# Designing a minibinder against a crayfish chitin-binding protein

The target was the chitin-binding type-2 domain-containing protein of Cherax quadricarinatus.

Target sequence: MASQALEPRSTARKMRTCFLLVTGTLLAAAATTQKPPTLCPEEVSALCPPELGEFPELYAFPDDCSKFCKCSYDGLAWEKQCPGTLLWDDDLKTCNYPENVDCGTRPVP

Starting binder: GVSDLFNEFKNLVKEFVDNYKNGKPPDPELMQKILDSAEKIKEKIKDSDSELDKKRMLALLVVAYLVEEQDPRQLIGFLPSLMKVDNQ

Modelled complex:
């Protein structure tokens, strides 16, 4: 019979870990967690392998050269945004300076 | 100055990438040095309008993100562009 004190107090809310750290860290982490994730189009998710290798596969986002898609262990690709004015360089598999990127048919936003 | 700090940053990132290419595990101390260097430079150039500092800022953002993600493939691809900043 698991103790009630263990279950409710063992939650991620062990804000008593450190005086400031407990409440501040958890609330700050929640406040700074990423936005809800957005799926890439299904045609990109269909490219994701059923098993995740050492690193997730990365693909171009079809309708926006400033974005890319990252496969996850769930077999779905998730939308990622290149920082600032950078564009997805699908040849080098990295966000890169616009002058170095061939977007092909992908629009530049 | 900022140029010296940015050259140091580039060398730390190159070391991180070279270690990965040589099969070494990620070094947490080196990762923290890269992140600390990026924040220091970012703070110094945050109000600059220069085109060079804009390019520097973008590099700092990409590298910090990629170091935290521990995904060396993107850093390998970006490294040539990073090394050209301040040297071109």
């Amino acid at each position: 019979m698991a103790s009630q004190a263990l279950e409710p107090r063992s939650t991620a809310r062990k804000m008593r870990t450190c005086f400031l750290l407990v409440t501040g860290t958890l609330l700050a982490a929640a406040a700074t967690t990423q936005k809800p994730p957005t799926l890439c189009p299904e045609e990109v998710s269909a490219l994701c392998p059923p098993e995740l290798g050492e690193f997730p596969e990365l693909y171009a986002f079809p309708d926006d050269c400033s974005k890319f898609c990252k496969c996850s262990y769930d077999g779905l690709a998730w939308e990622k945004q290149c920082p600032g004015t950078l564009l997805w360089d699908d040849d080098l598999k990295t966000c890169n300076y616009p002058e170095n990127v061939d977007c092909g048919t992908r629009p530049v936003p | 100055g900022v140029s010296d700090l940015f050259n140091e940053f580039k060398n730390l990132v190159k070391e991180f990438v070279d270690n990965y290419k040589n099969g070494k595990p990620p070094d947490p101390e080196l990762m923290q040095k890269i992140l600390d260097s990026a924040e220091k430079i970012k703070e110094k150039i945050k109000d600059s309008d220069s085109e060079l500092d804009k390019k520097r800022m973008l590099a700092l953002l990409v590298v910090a993100y990629l170091v935290e993600e521990q995904d060396p493939r993107q850093l390998i691809g970006f490294l040539p562009s990073l090394m050209k900043v301040d040297n071109q």

All structures and binding outcomes here were predicted by computation, and none was measured.

## Val62→Gln

Val62, in the binder's third helix, rested against target Pro83. With glutamine there, the mutant was expected to be a much stronger binder and became the reference, the design to beat. Gln62 packed against target Leu86 and Cys95 and hydrogen-bonded to Thr94 and the Cys95 backbone, while binder Phe78 gained contact with target Asn96. The longer, polar side chain probably reached partners that valine could not.

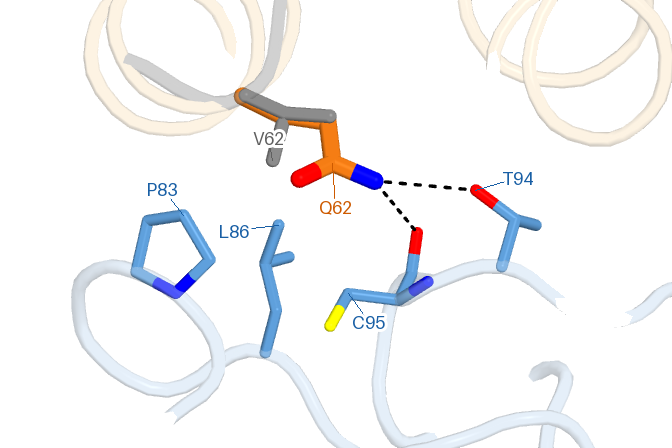
Val62→Gln near target Pro83, Leu86, Thr94 and Cys95, with the old side chain gray, the new one orange and target residues blue. These views use one predicted model apiece and draw its polar contacts as dashes; the text counts only contacts that most of the models share.

## Gln70→Lys and Gly77→Asn

Binder Gln70, in a loop, had no lasting target contact, and Gly77, in the fourth helix, only grazed target Leu92 and Thr94. The modelled interaction got stronger, and both substitutions entered the reference. Asn77 packed against both residues and hydrogen-bonded to the Leu92 backbone, although binder Phe78 lost target Thr94 and Asn96. The new lysine merely brushed target Phe55, making asparagine the likelier contributor, but neither was tested alone.

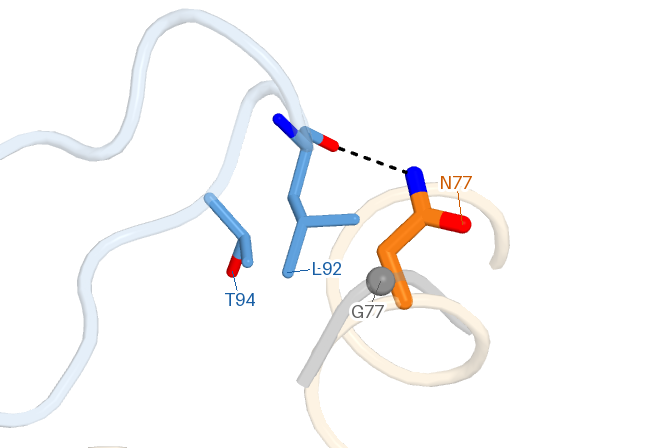
Gly77→Asn beside target Leu92 and Thr94.

## Leu66→Phe

Binder Leu66, in the third helix, lay just within reach of target Thr94. Phenylalanine was expected to give a far weaker binder and was rejected. Its ring made only glancing contact with target Thr94 and Cys95, which does not explain so large a loss.

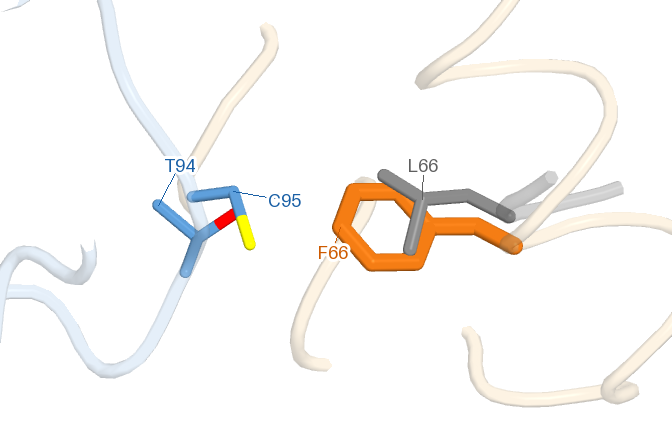
Leu66→Phe near target Thr94 and Cys95.

## Leu58→Phe

In the same helix, binder Leu58 nestled against target Gly84, Leu86 and Tyr97. The substitution weakened the modelled interaction, so leucine stayed. Phe58 traded target Tyr97 for Thr85, binder Leu61 gained target Pro83, and binder Gln62 stopped packing against target Cys95. The ring may have fitted this hydrophobic patch less well, disturbing its neighbours.

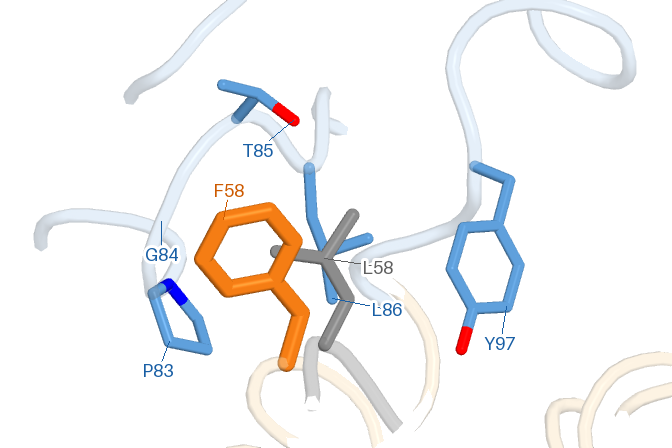
Leu58→Phe among target Gly84, Thr85, Leu86 and Tyr97.

## Ser81→Trp

Ser81, in the binder's fourth helix, hydrogen-bonded to target Asn96 and lay against Tyr97. The mutant was expected to bind much more weakly and was dropped. Tryptophan touched target Asn96, Tyr97 and Asn100 but formed no hydrogen bond, suggesting that bulk was a poor replacement for a polar partner here.

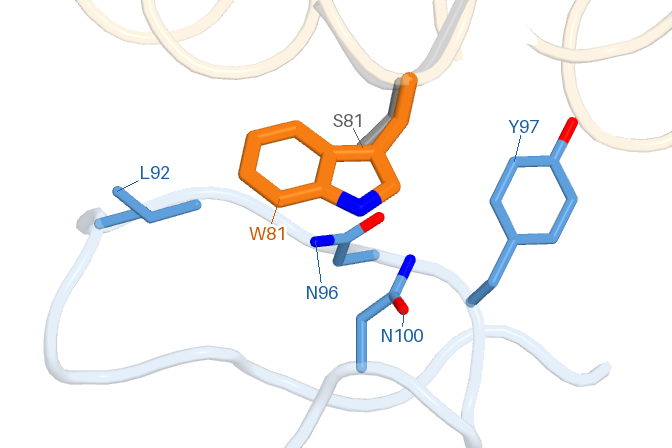
Ser81→Trp near target Asn96, Tyr97 and Asn100.

## Lys55→Tyr

Binder Lys55, in the third helix, formed a salt bridge with target Glu99 and met Tyr97 through packing and a backbone hydrogen bond. With tyrosine, the modelled interaction was about the same, and the reference stood. Tyr55 kept both links to target Tyr97, and it packed against and hydrogen-bonded to Glu99, apparently compensating for the salt bridge.

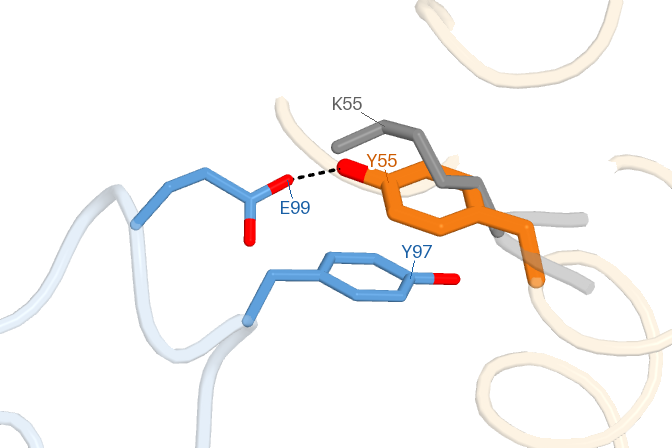
Lys55→Tyr beside target Tyr97 and Glu99.

## Tyr20→Phe

Tyr20, in the binder's first helix, made only light contact with target Phe55. Removing its hydroxyl left predicted binding essentially unchanged, and tyrosine was retained. Phe20 had no persistent target contact, so the original touch probably mattered little.

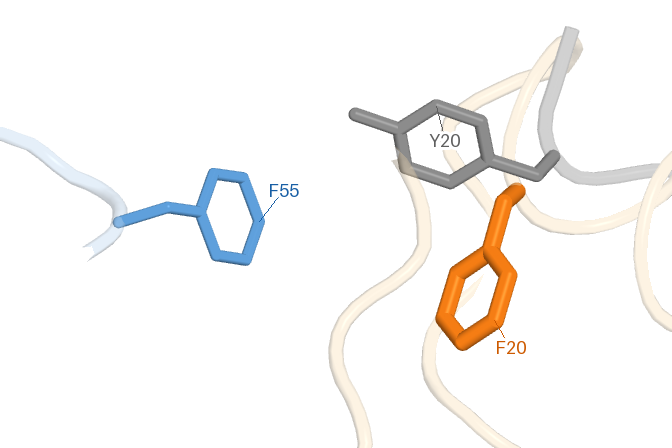
Tyr20→Phe near target Phe55.

## Arg73→Glu and Asn77→Tyr

In the binder's fourth helix, Arg73 lay against target Phe55 and hydrogen-bonded to the Pro56 backbone, while Asn77 engaged target Leu92 and Thr94. This mutant was expected to be a far weaker binder and was discarded. It could not be placed reliably on the target. Losing backbone hydrogen bonds, reversing a charge or adding bulk could each have contributed.

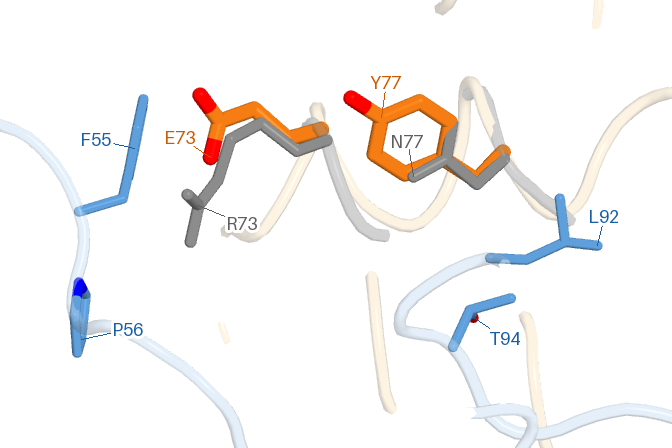
Arg73→Glu and Asn77→Tyr laid onto the reference pose, with target Phe55, Pro56, Leu92 and Thr94.

## Ser81→Gln

Binder Ser81, with its hydrogen bond to target Asn96 and contact with Tyr97, was next replaced by glutamine. The modelled interaction held roughly steady, so serine remained. Gln81 packed against both residues and hydrogen-bonded to target Asn100. Unlike tryptophan, a flexible polar side chain could evidently find another partner.

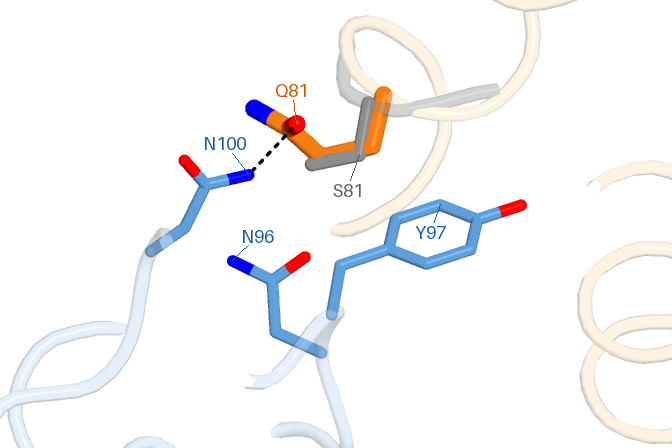
Ser81→Gln near target Asn96, Tyr97 and Asn100.

## Leu58→Phe and Arg73→Val

This mutant altered binder Leu58, which touched target Gly84, Leu86 and Tyr97, and binder Arg73, which touched target Phe55 and Pro56. The modelled interaction got much weaker, and neither substitution was kept. Phe58 shifted as before, and Val73 kept target Phe55 but lost the Pro56 hydrogen bond. Binder Gln62 and Tyr65 also lost packing against target Cys95 and Phe68, respectively. Since Phe58 alone had cost less, valine probably added to the damage.

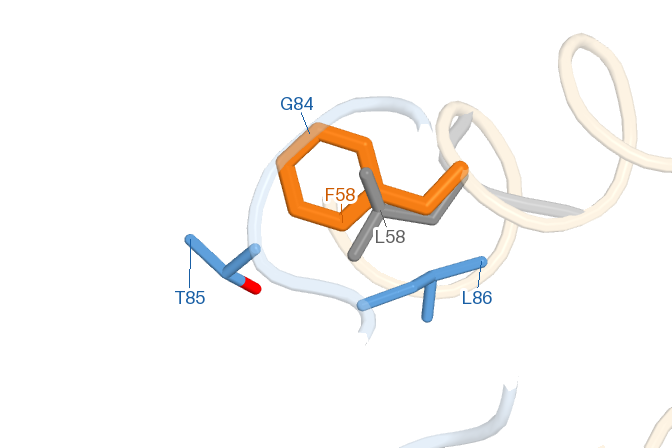
Leu58→Phe beside target Gly84, Thr85 and Leu86.

## Asp71→Glu

Asp71, in the loop before the binder's fourth helix, leaned on target Phe55. The glutamate mutant was expected to be a stronger binder and became the reference. Glu71 formed a salt bridge with target Lys70, replacing the one from binder Glu69, while binder Pro72 left target Phe55. The extra methylene may have allowed a better-placed charge pair.

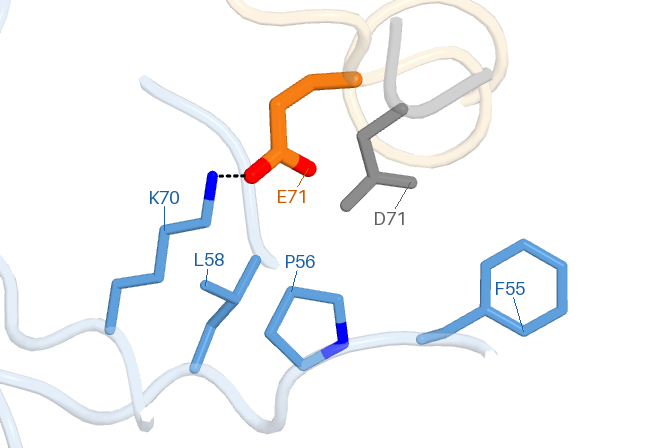
Asp71→Glu near target Phe55 and Lys70.

## Tyr20→Ile and Leu58→Phe

In this reference, binder Tyr20 packed against target Phe55, and binder Leu58 still met target Gly84, Leu86 and Tyr97. Replacing both greatly weakened the modelled interaction, and the pair was rejected. Ile20 made no lasting contact, Phe58 again lost target Tyr97, and binder Tyr65 lost target Pro83. Binder Glu69 and Pro72 regained their earlier contacts. Phe58 was a likely contributor, but the share due to Ile20 was not isolated.

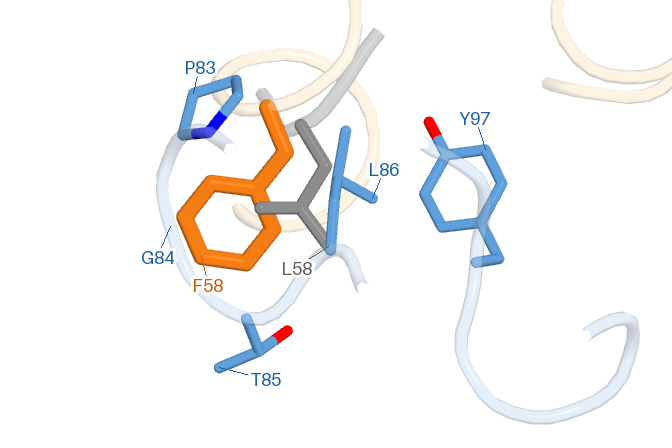
Leu58→Phe among target Pro83, Gly84, Thr85, Leu86 and Tyr97.

## Arg73→Ile and Asn77→Tyr

Binder Arg73 now touched only target Phe55, while binder Asn77 still held target Leu92 and Thr94. A far weaker binder was expected from this pair, and the reference stayed. Again no reliable bound arrangement emerged. Both such mutants contained Tyr77, casting suspicion on it, but both also lacked Arg73.

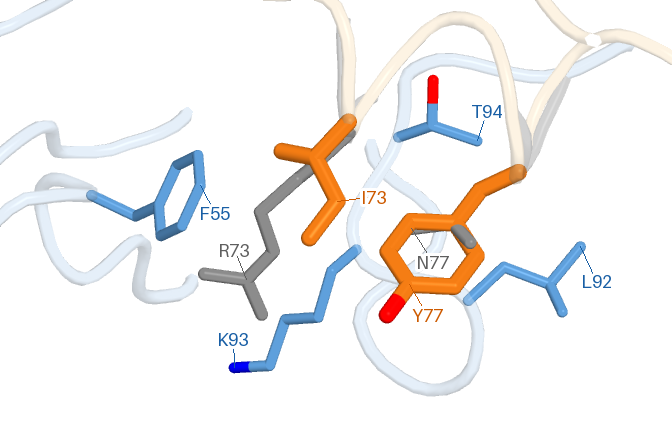
Arg73→Ile and Asn77→Tyr laid onto the reference pose, with target Phe55, Leu92 and Thr94.

## Leu58→Ile

Binder Leu58, against target Gly84, Leu86 and Tyr97, was exchanged for its isomer. The modelled interaction got weaker, and leucine was kept. Ile58 touched the same residues, but binder Gln62 lost its packing against target Cys95. Together with the phenylalanine result, this suggested that shape mattered here as well as hydrophobicity.

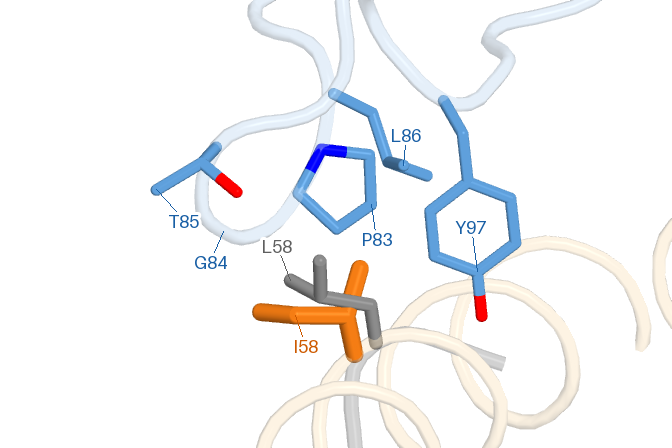
Leu58→Ile among target Gly84, Leu86 and Tyr97.

## Tyr65→Thr

Tyr65, in the binder's third helix, lay against target Phe68 and Pro83. The threonine mutant was expected to bind about equally well and was not adopted. Thr65 only skimmed target Pro83, so the ring's packing seemed dispensable.

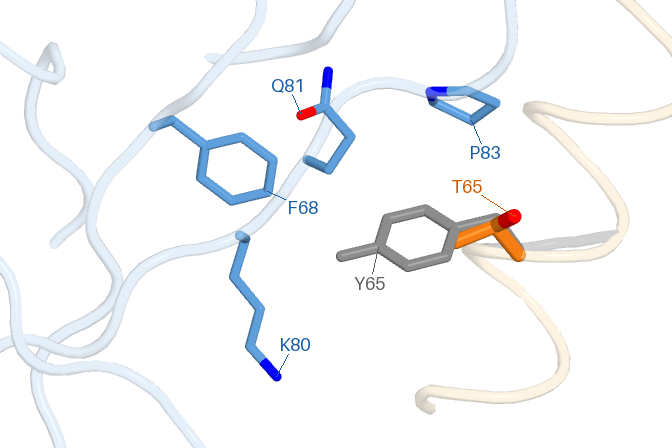
Tyr65→Thr near target Phe68 and Pro83.

## Lys55→Phe

Binder Lys55 still engaged target Tyr97 and paired with Glu99. Phenylalanine was expected to make a weaker binder, so lysine remained. The new residue preserved both links to target Tyr97 but lost Glu99. Because tyrosine had been tolerated, the likely requirement was a polar partner for that carboxylate, charged or not.

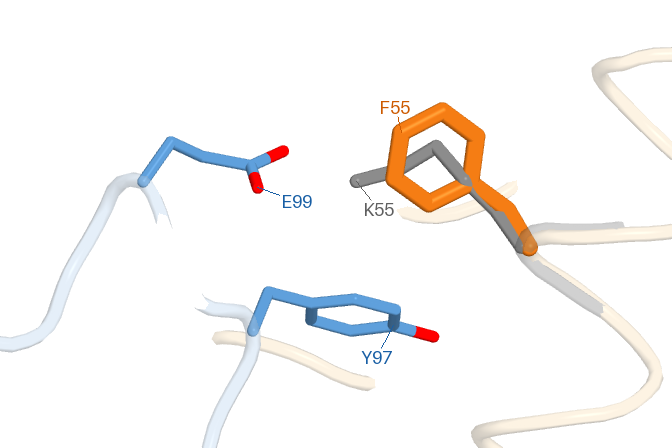
Lys55→Phe beside target Tyr97 and Glu99.

## Tyr65→Glu and Phe78→Leu

Binder Tyr65 touched target Phe68 and Pro83, and Phe78, in the binder's fourth helix, packed against target Tyr97. The modelled interaction became much weaker, and both substitutions were dropped. Glu65 hardly reached target Pro83, while Leu78 left target Tyr97 and only grazed Thr94, Cys95 and Asn96. Binder Asn77 lost target Thr94, although binder Glu69 and Pro72 recovered their old contacts. Threonine's tolerance at position 65 pointed toward the loss of Phe78, but glutamate's charge could also have been responsible.

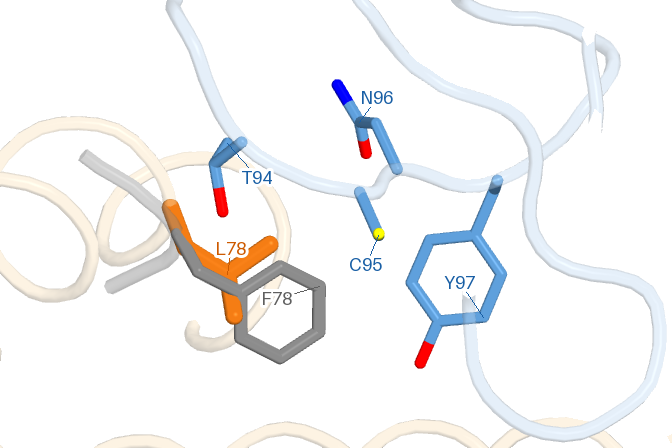
Phe78→Leu near target Thr94, Cys95, Asn96 and Tyr97.

## Gln74→Asn

Gln74, in the binder's fourth helix, packed against target Leu58 and made a backbone hydrogen bond to Thr94. Shortening it was expected to give a much weaker binder, and glutamine stayed. Asn74 kept the hydrogen bond but no longer reached target Leu58, and binder Asn77 lost its packing against target Leu92. Side-chain length was probably what mattered.

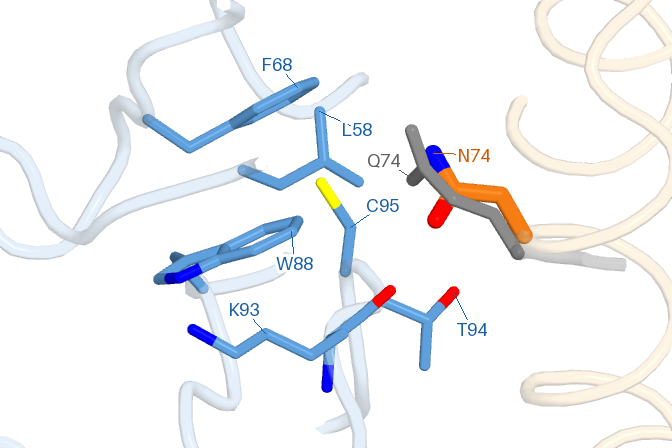
Gln74→Asn near target Leu58 and Thr94.

## What this target wants from a binder

The best design carried Val62→Gln, Gln70→Lys, Asp71→Glu and Gly77→Asn. It had a confidently predicted interface and was expected to be a much stronger binder than the starting design.

Final binder: GVSDLFNEFKNLVKEFVDNYKNGKPPDPELMQKILDSAEKIKEKIKDSDSELDKKRMLALLQVAYLVEEKEPRQLINFLPSLMKVDNQ

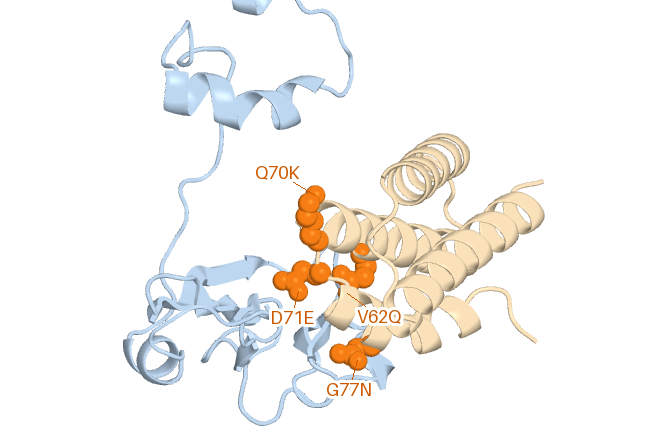
The whole final complex, with the target pale blue, the binder pale orange and side chains that differ from the start as orange spheres.

The predictions favored polar side chains of suitable reach along the target's Leu92–Cys95 stretch: glutamine at binder positions 62 and 74, and probably asparagine at 77. Around target Tyr97, they favored leucine at binder position 58, probably phenylalanine at 78, and a hydrogen-bonding serine or glutamine at 81. Target Glu99 was best served by lysine or tyrosine at binder position 55, and target Lys70 by glutamate at binder position 71. Binder Arg73 seemed worth keeping, though it was never changed alone, while positions 20 and 65 tolerated phenylalanine and threonine, respectively.

The predictions disfavored phenylalanine at binder positions 55, 58 and 66, isoleucine at 58, asparagine at 74, tryptophan at 81 and possibly tyrosine at 77. Overall, they rewarded well-placed polar groups and closely matched shapes over added aromatic bulk.